# Reshaping a nanobody against a bacterial glutaredoxin

A cysteine, set in a loop just after an arginine-serine-arginine run, marked the binding site on this target, a glutaredoxin family protein from Gammaproteobacteria. The binder was a 118-residue nanobody.

Target sequence: MSLQFSLYTRSRCGLCDLLHEDLLSLCRGRDVQVVSIDIDRDPALVQRYGLRVPVLVCEGRVICEGRLDREAVRAVLDRAAGRAEVN

Starting nanobody: QVQLVESGGGLVQPGGSLRLSCAASGFTISADHTNWYRQVPGQGLEWVTSILEGYDPEYADSVKGRFTVSRDNPKSTVSLQMNSLKPEDTGVYYCMAVEEGLPGPAHWGQGTQVTVSS

Computed backbone of the complex, before any changes:
């Protein structure tokens, strides 16, 4: 099964761009999907995430905010790789 | 004190036009990332358009081709030109500006009423 990261972001946000770039680098070669979500298109997301962006979510859980937590992301990737090998 | 102020709302017949403006009061708020939303009677707040410096403006499908957002650099304001107005466009229009760089509060205006009625 393919793992999906949801990255709540905002345009013209330096921290958002850095986290996104680092995440893509860390996920290179892995069977994962990274979906960027512009919070400003949905007023409810502005309310929820506007003071927190960037926010990285996977499987309904916040993995990290602000800056990439490499160890937390690697743990998620490694758990997903273990699941994917079970047929 | 710091506040965004919308202006230009009013009553207009279907097919008419209005031009809304969004300006910062009290200090400089960057207009480089400005969004427009509207509150339609009986519905929630919905996104209308965004203007970001360095990018083409983006529009909700319901207003595309009828609305044009622009910046007026001499005045440091953002304008929303609304043409071919329909009764469905009736609502309170809000602008919101986002500070660039670090996460921070969105700055909202108080809103301006647009009414499209015969």
């Amino acid at each position: 099964m393919s793992l999906q990261f949801s990255l709540y972001t905002r345009s013209r946000c330096g921290l958002c761009d850095l986290l996104h770039e680092d995440l893509l680098s860390l996920c290179r070669g892995r069977d994962v999907q990274v979906v960027s979500i512009d919070i400003d298109r949905d007023p409810a997301l502005v309310q929820r995430y506007g003071l927190r962006v960037p926010v990285l979510v996977c499987e309904g859980r916040v993995i990290c905010e602000g800056r990439l937590d490499r160890e937390a992301v690697r743990a998620v990737l490694d758990r997903a790789a273990g699941r994917a090998e079970v047929n | 004190q710091v506040q965004l102020v919308e202006s230009g709302g009013g009553l207009v017949q279907p097919g008419g036009s209005l031009r809304l403006s969004c300006a910062a009061s009290g200090f400089t708020i960057s207009a480089d990332h400005t969004n427009w939303y509207r509150q339609v009677p009986g519905q929630g707040l919905e996104w209308v358009t965004s203007i970001l410096e360095g990018y083409d403006p983006e529009y909700a499908d319901s207003v595309k081709g009828r609305f044009t957002v622009s910046r007026d650099n001499p005045k440091s304001t953002v304008s929303l030109q609304m043409n071919s107005l329909k009764p469905e466009d009736t609502g309170v229009y809000y602008c919101m500006a986002v500070e660039e760089g670090l996460p921070g509060p969105a700055h909202w205006g108080q809103g301006t009423q647009v009414t499209v009625s015969s």

Every structure and binding outcome here was computed, with nothing measured in the laboratory. Residues are numbered sequentially along each chain, not by an antibody scheme. All mutations were in the binder, and each mutant was built from and compared with the template, the best design up to that point.

## 1. D32F and L102T

Asp32 in CDR1 grazed the target's Arg12, while Leu102 in CDR3 had no lasting contact. With D32F and L102T in the sequence, predicted affinity was about unchanged, and the starting design remained the template. Phe32 found no partner and Thr102 only brushed the target's Arg10, so neither seemed to add much.

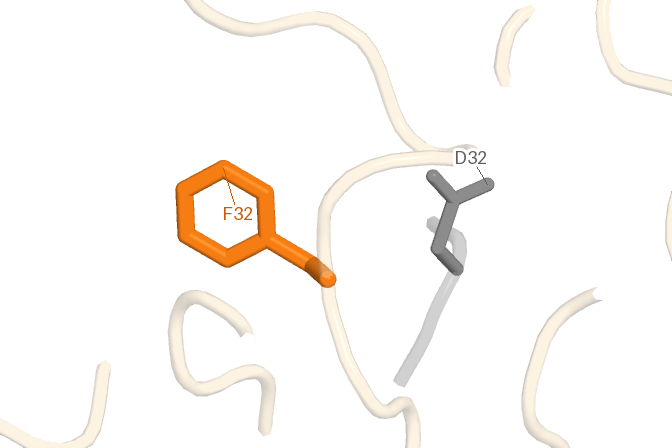
D32F, with no target residue near enough to draw; close-ups show old side chains in gray, new ones in orange and target residues in blue. Throughout, dashed lines are the polar contacts of just the one model drawn; the description keeps to bonds found in a majority of the models.

## 2. S50W

Ser50 in CDR2 lightly touched the target's Arg41. Predicted binding after S50W was greatly reduced. The mutant could not be placed reliably, perhaps because a bulky indole did not fit where binder Trp47 and Glu58 already met that arginine.

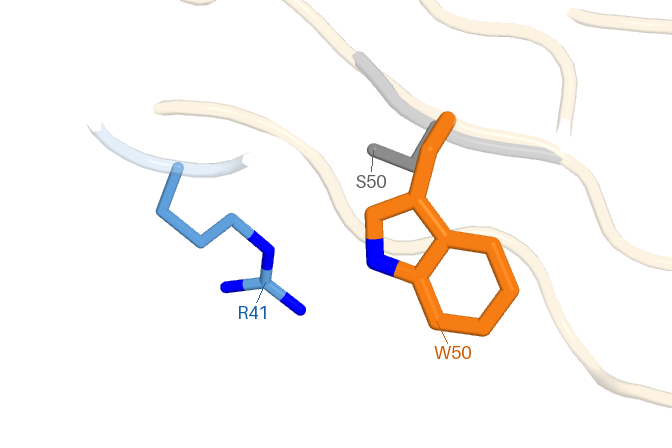
S50W beside the target's Arg41.

## 3. P105D

Pro105 in CDR3 rested against the target's Leu51. P105D likely made the nanobody a looser binder than the template, by prediction. No dependable complex emerged. Aspartate would have put a charge beside a hydrophobic residue and removed proline's restraint on the loop.

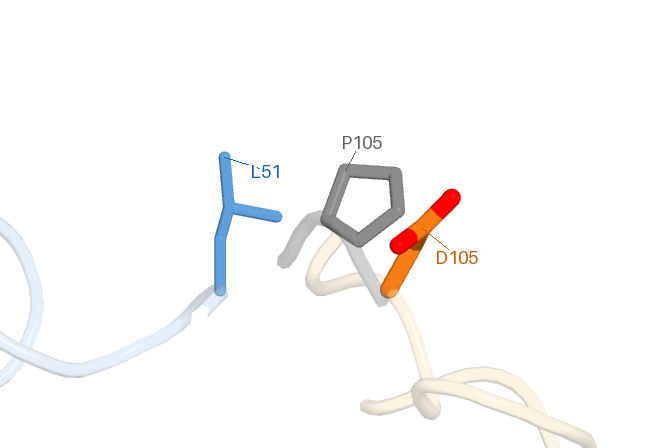
P105D beside the target's Leu51.

## 4. Y55K and A106Q

Tyr55 in CDR2 skimmed the target's Arg12, and Ala106 in CDR3 skimmed its Val46. Once Y55K and A106Q were in place, predicted affinity was higher, and this mutant became the template.

Lys55 made no stable contact, but Gln106 hydrogen-bonded to the target's Arg10 and lay against Gly50 and Leu51. Binder Leu102 also reached the target's Gly14, while Met96 and Pro105 lost their packing. Glutamine's longer, polar side chain plausibly helped, though neither mutation was tested alone.

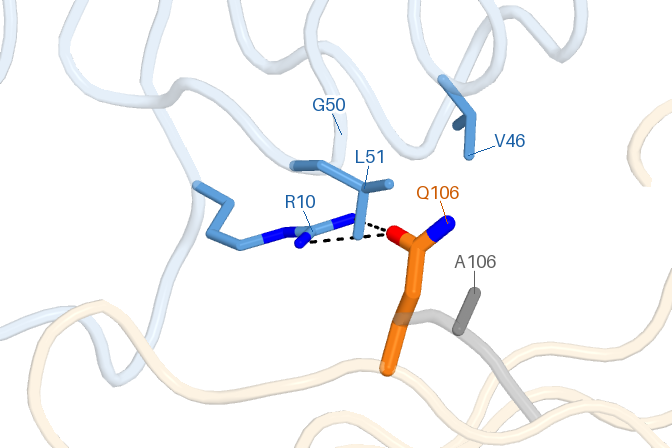
A106Q among the target's Arg10, Val46, Gly50 and Leu51.

## 5. L102Y

Leu102 now sat against the target's helical Gly14 and Leu15. Modelled binding after L102Y was essentially unchanged, so the template stayed. Tyrosine kept the target's Leu15 and exchanged Gly14 for Gly66, suggesting room for a ring but no advantage from one.

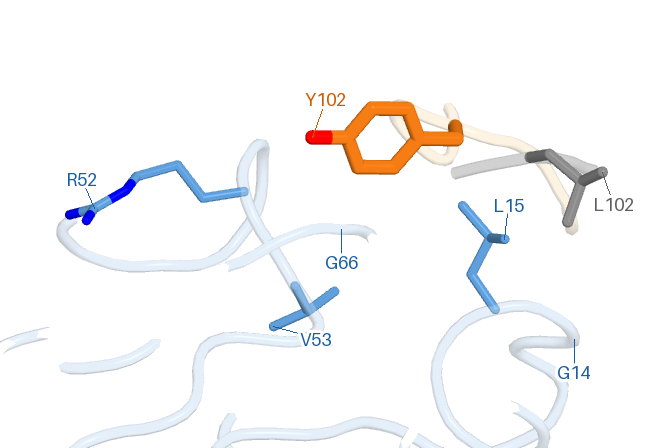
L102Y near the target's Gly14, Leu15 and Gly66.

## 6. G101L

Gly101 in CDR3 made only glancing contact with the target's Gly14. G101L was predicted to leave the binder neither tighter nor looser, and was not kept. Leu101 found no lasting partner, and neighboring Leu102 slipped off the target's Gly14, apparently at little cost.

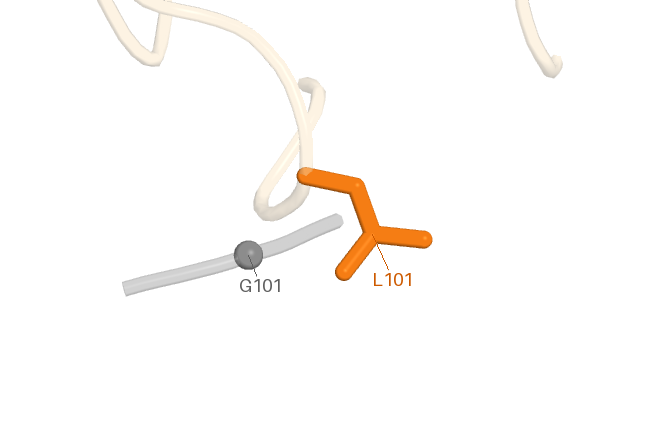
G101L, with no target residue close enough to draw.

## 7. L52Y and E58I

In CDR2, Leu52 leaned on the target's Ser11, and Glu58 formed a salt bridge with its Arg41. With L52Y and E58I, expected affinity was far lower. The mutant had no trustworthy binding position. Isoleucine could not preserve the charge pair, and tyrosine may have crowded the target's loop; either could have been responsible.

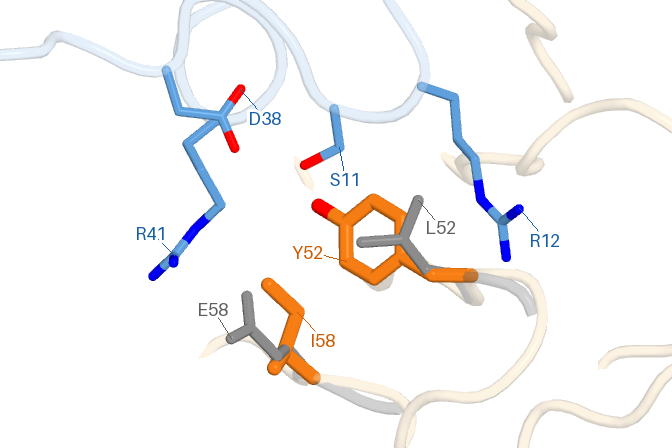
L52Y and E58I with the target's Ser11, Arg12, Asp38 and Arg41.

## 8. G104H

Gly104 in CDR3 just reached the target's Arg10. Computed binding after G104H stayed about level, and the template was retained. His104 held no steady contact, and binder Leu102 came away from the target's Gly14 and Leu15. The contacts did not explain why this loss was tolerated.

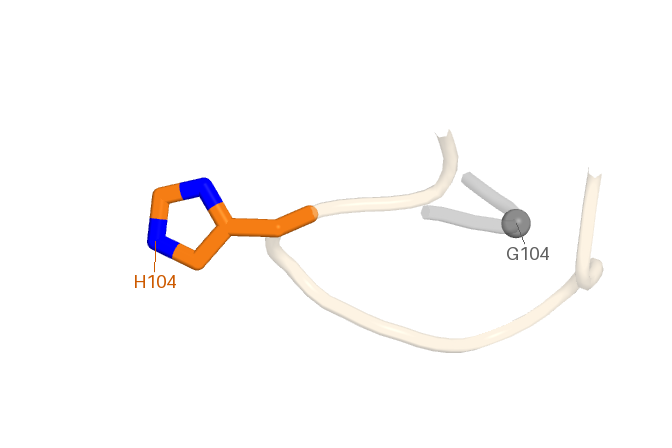
G104H, with no target residue within drawing range.

## 9. A31S, D32P and L52E

In CDR1, Ala31 had no regular partner and Asp32 lay against the target's Arg12; Leu52 in CDR2 touched its Ser11. Together, A31S, D32P and L52E made a tighter binder in the prediction, and all were carried forward.

Ser31 made a backbone hydrogen bond to the target's Arg12, Pro32 only grazed that residue, and Glu52 hydrogen-bonded to Ser11. In CDR3, Gly101 and Leu102 gained backbone-to-backbone bonds with the target's Arg12 and Leu15, respectively, and Pro103 met its Cys13. Binder His33 lost its hydrogen bonds. An acid probably suited this arginine-rich loop, but the gain could not be assigned to one mutation.

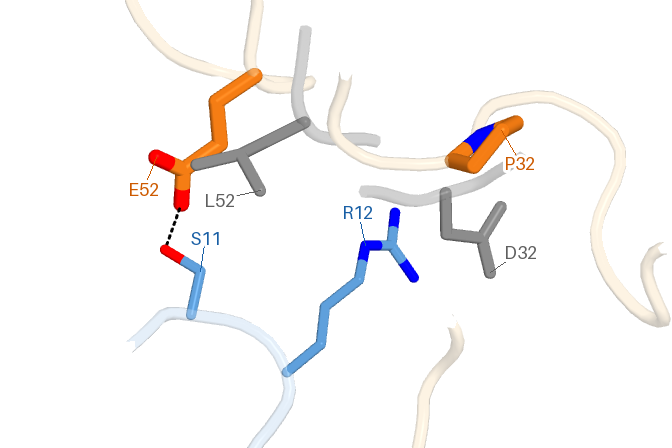
L52E and D32P around the target's Ser11 and Arg12.

## 10. V98I, E100L and G101D

In CDR3, Val98 contacted the target's Arg10, Glu100 formed a salt bridge with Arg12, and Gly101 bonded to the backbone of Arg12 and Gly14. Once V98I, E100L and G101D were introduced, predicted affinity was lower.

Ile98 kept its contact, but Leu100 shifted to the target's Cys13, Asp101 disengaged, and binder Leu102 lost its hold. Giving up both the charge pair and the backbone bonds was the likely cost.

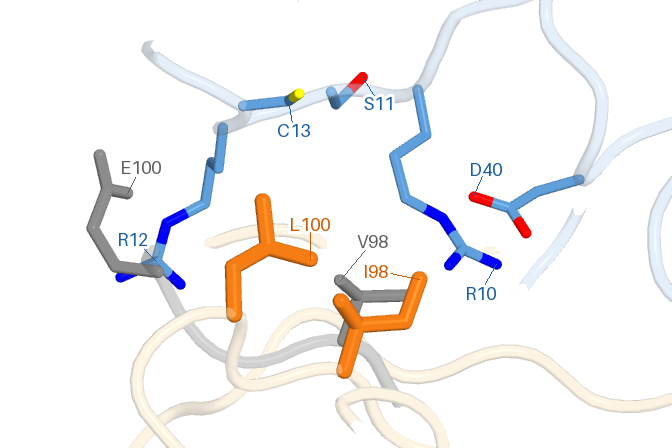
V98I and E100L near the target's Arg10, Arg12 and Cys13.

## 11. E58N, M96V and L102Y

Glu58 paired with the target's Arg41, Met96 in CDR3 brushed its Arg10 and Asp40, and Leu102 held its Gly14 and Leu15. Predicted binding after E58N, M96V and L102Y fell sharply, and no reliable complex was found. L102Y had been neutral on an earlier template, which cast suspicion on the loss of Glu58's charge without clearing the other mutations.

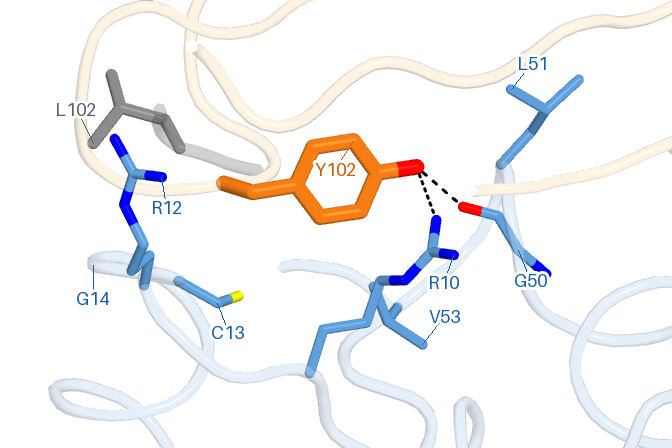
L102Y near the target's Cys13, Gly14 and Val53.

## 12. G101S and Q106R

Gly101 bonded to the target's backbone at Arg12 and Gly14, and Gln106 hydrogen-bonded to its Arg10. G101S with Q106R gave a much looser binder in the modelling, with no credible placement. Arg106 may have been repelled by the target's Arg10, and Ser101 may have disturbed the close backbone fit that had developed since G101L was tried.

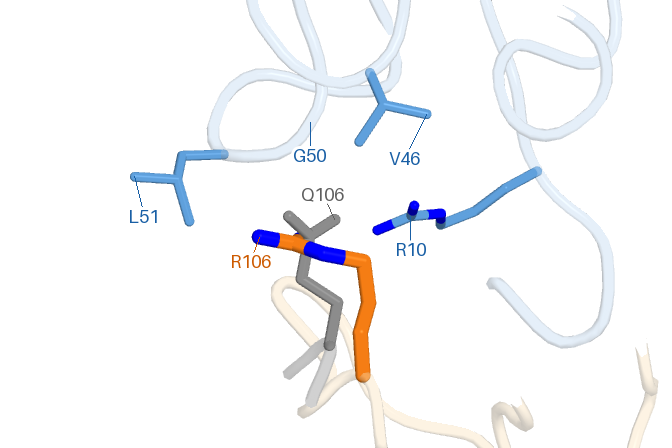
Q106R among the target's Arg10, Val46, Gly50 and Leu51.

## 13. G104L

In this template, Gly104 grazed the target's Arg12. With G104L, expected affinity was lower. Leu104 only skimmed the target's Leu51, while binder Gly101 lost its backbone bonds and Leu102 left the target's Gly14. Histidine had been tolerated here earlier, so the newer loop arrangement may have been less forgiving of a side chain.

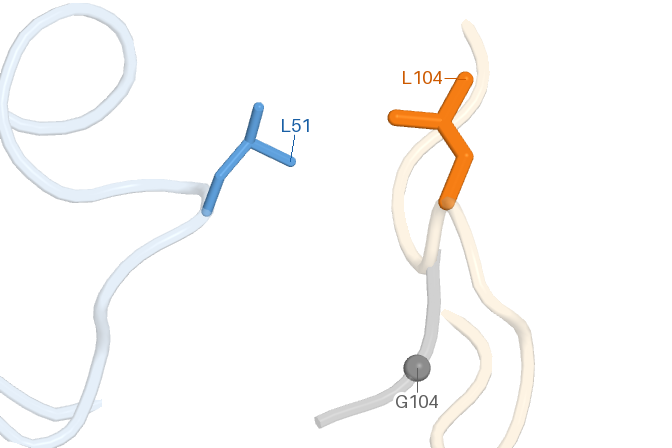
G104L beside the target's Leu51.

## 14. E52P and V98T

Glu52 hydrogen-bonded to the target's Ser11, and Val98 lay against its Arg10. Computed binding after E52P and V98T was greatly reduced.

Thr98 kept its contact, but Pro52 had none, and binder Leu102 lost its backbone bond to the target's Leu15. A new salt bridge from binder Glu53 to the target's Arg12 did not compensate. Proline could not replace glutamate's hydrogen bond and may also have distorted CDR2.

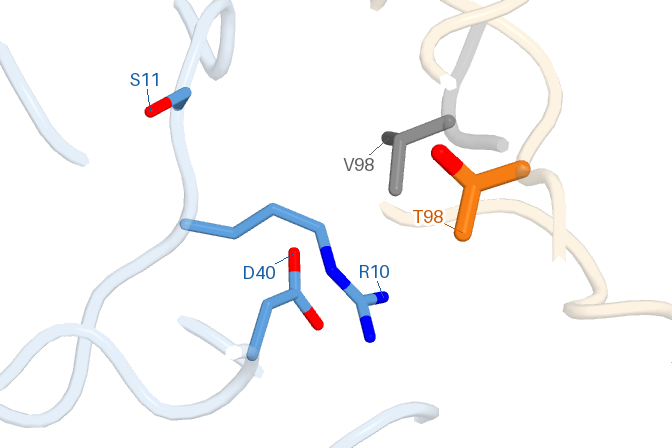
V98T near the target's Arg10, Ser11 and Asp40.

## 15. E52Q, E100M and L102T

Glu52 bonded to the target's Ser11, Glu100 paired with its Arg12, and Leu102 engaged its Gly14 and Leu15. E52Q, E100M and L102T were predicted to make the binder far looser than the template.

Gln52 kept the hydrogen bond, Met100 touched the target's Arg12 without a salt bridge, and Thr102 touched Leu15 without a backbone bond. Binder Pro103 moved from the target's Cys13 and Val53 to Leu51. Removing two acids beside a basic loop probably contributed, as did the CDR3 shift.

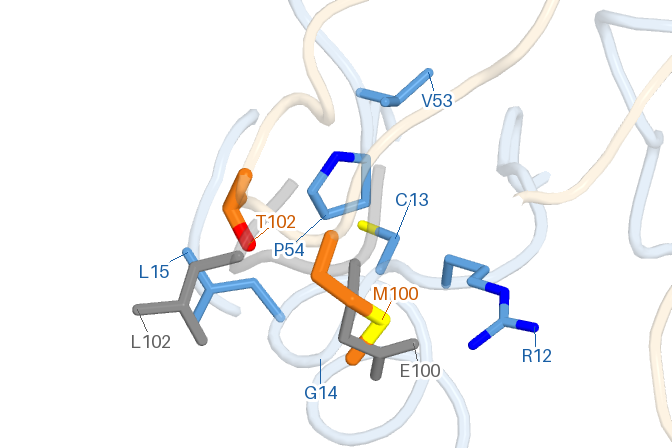
L102T and E100M near the target's Arg12, Gly14 and Leu15.

## 16. H33R

His33 in CDR1 rested on the target's Ser11. Once H33R was in the sequence, predicted affinity was higher, and the mutant became the template.

Arg33 kept that contact and formed salt bridges with the target's Asp38 and Asp40. Binder Asn35 also settled against Asp40, while Pro32 and Glu53 engaged the target's Arg12. Arginine's reach and dependable positive charge apparently suited this acidic patch better than the shorter, often neutral histidine.

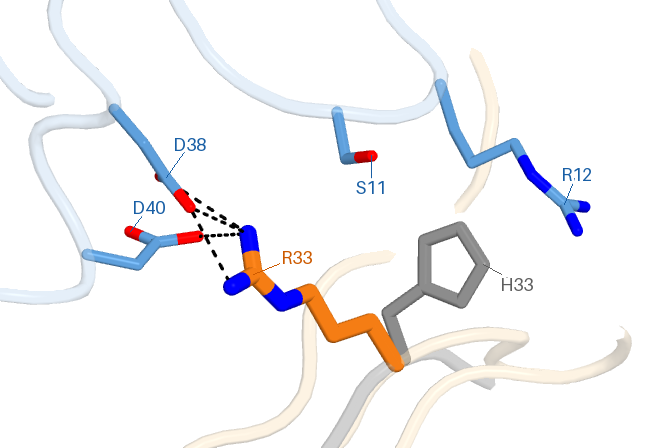
H33R with the target's Ser11, Arg12, Asp38 and Asp40.

## 17. P32Q, N35S and P103E

Pro32 contacted the target's Arg12, Asn35 in CDR1 its Asp40, and Pro103 its Cys13 and Val53. Modelled binding after P32Q, N35S and P103E dropped steeply, and the mutant's position was uncertain. Replacing the prolines may have loosened both loops, and Glu103 brought charge to a nonpolar spot, but the effects could not be separated.

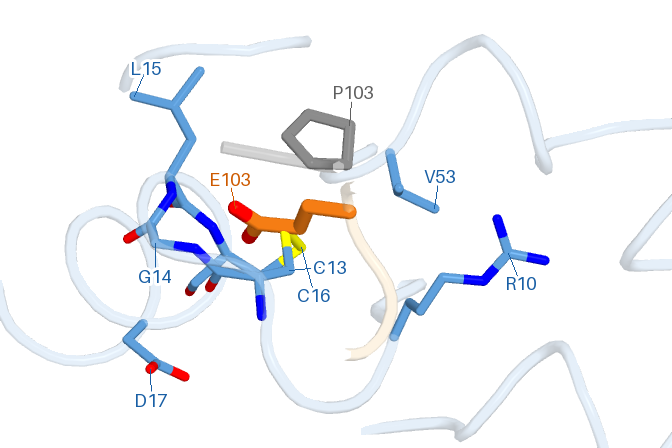
P103E near the target's Cys13, Leu15 and Val53.

## 18. R33Y and E100H

Arg33 formed salt bridges with the target's Asp38 and Asp40, as Glu100 did with its Arg12. R33Y and E100H made a looser binder by prediction. Tyr33 lay against the target's Ser11, Arg12 and Asp40, and His100 against Arg12, but those salt bridges were gone. Touching the same residues seemed a poor substitute for matching their charges.

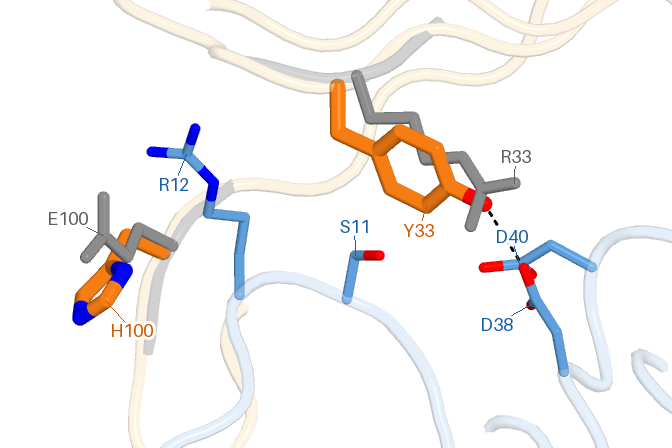
R33Y and E100H with the target's Ser11, Arg12, Asp38 and Asp40.

## 19. G101E and L102S

Gly101 bonded to the target's backbone at Arg12 and Gly14, while Leu102 covered Gly14 and Leu15 and bonded to the latter's backbone. With G101E and L102S, expected affinity was lower.

Glu101 merely brushed the target's Arg12, Ser102 moved to Cys13, and binder Pro103 lost its packing. An extra acid near arginine apparently could not make up for the lost backbone fit.

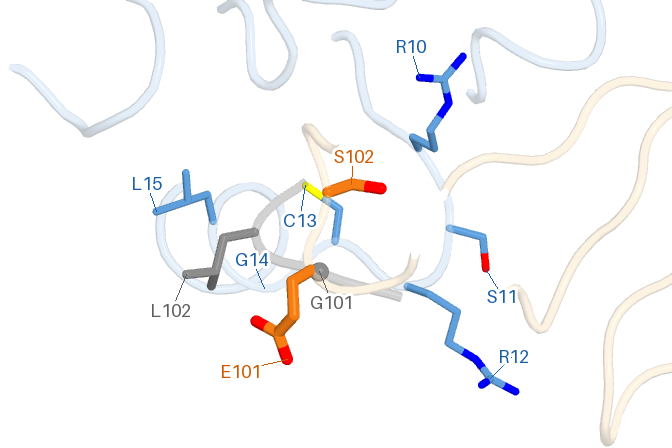
L102S and G101E along the target's Arg10 to Leu15.

## What the target wanted

The best design was the H33R mutant, which carried A31S, D32P, H33R, L52E, Y55K and A106Q. It was predicted to bind far better than the starting nanobody, with a confidently modelled interface.

Final nanobody: QVQLVESGGGLVQPGGSLRLSCAASGFTISSPRTNWYRQVPGQGLEWVTSIEEGKDPEYADSVKGRFTVSRDNPKSTVSLQMNSLKPEDTGVYYCMAVEEGLPGPQHWGQGTQVTVSS

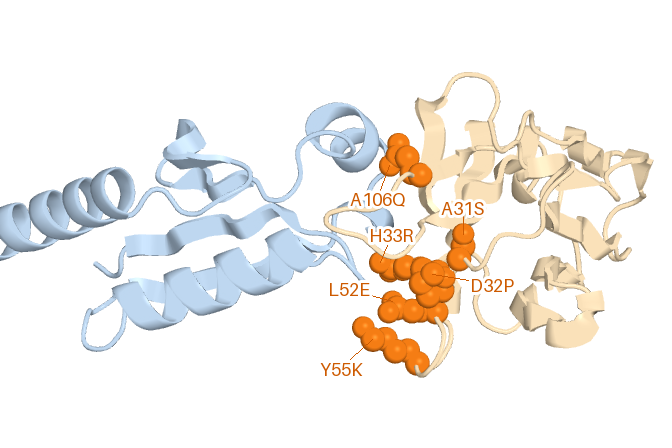
The whole final complex, with the target pale blue, the binder pale orange and side chains that differ from the start as orange spheres.

The predictions favored matching charges locally. Binder Arg33, the only gain traced to a single mutation, faced the target's Asp38 and Asp40. Binder Glu52 and Glu100 both paired with the target's Arg12 in the final model, and Glu58 with its Arg41, while a neutral, polar Gln106 bonded to its Arg10.

They also favored a close-fitting CDR3: glycine at 101 and 104, Leu102 against the target's Gly14 and Leu15, Pro103 against its Cys13 and Val53, and Val98 against its Arg10. Framework Tyr37, Leu45 and Trp47, never varied, covered the target's Asp40, Arg41 and Pro43.

The predictions disfavored tryptophan at binder position 50, aspartate at 105, and side chains at 101 or 104 once the CDR3 backbone bonds had formed. Mutants that removed the acid at 52, 58 or 100 also fared worse, although each carried other mutations too.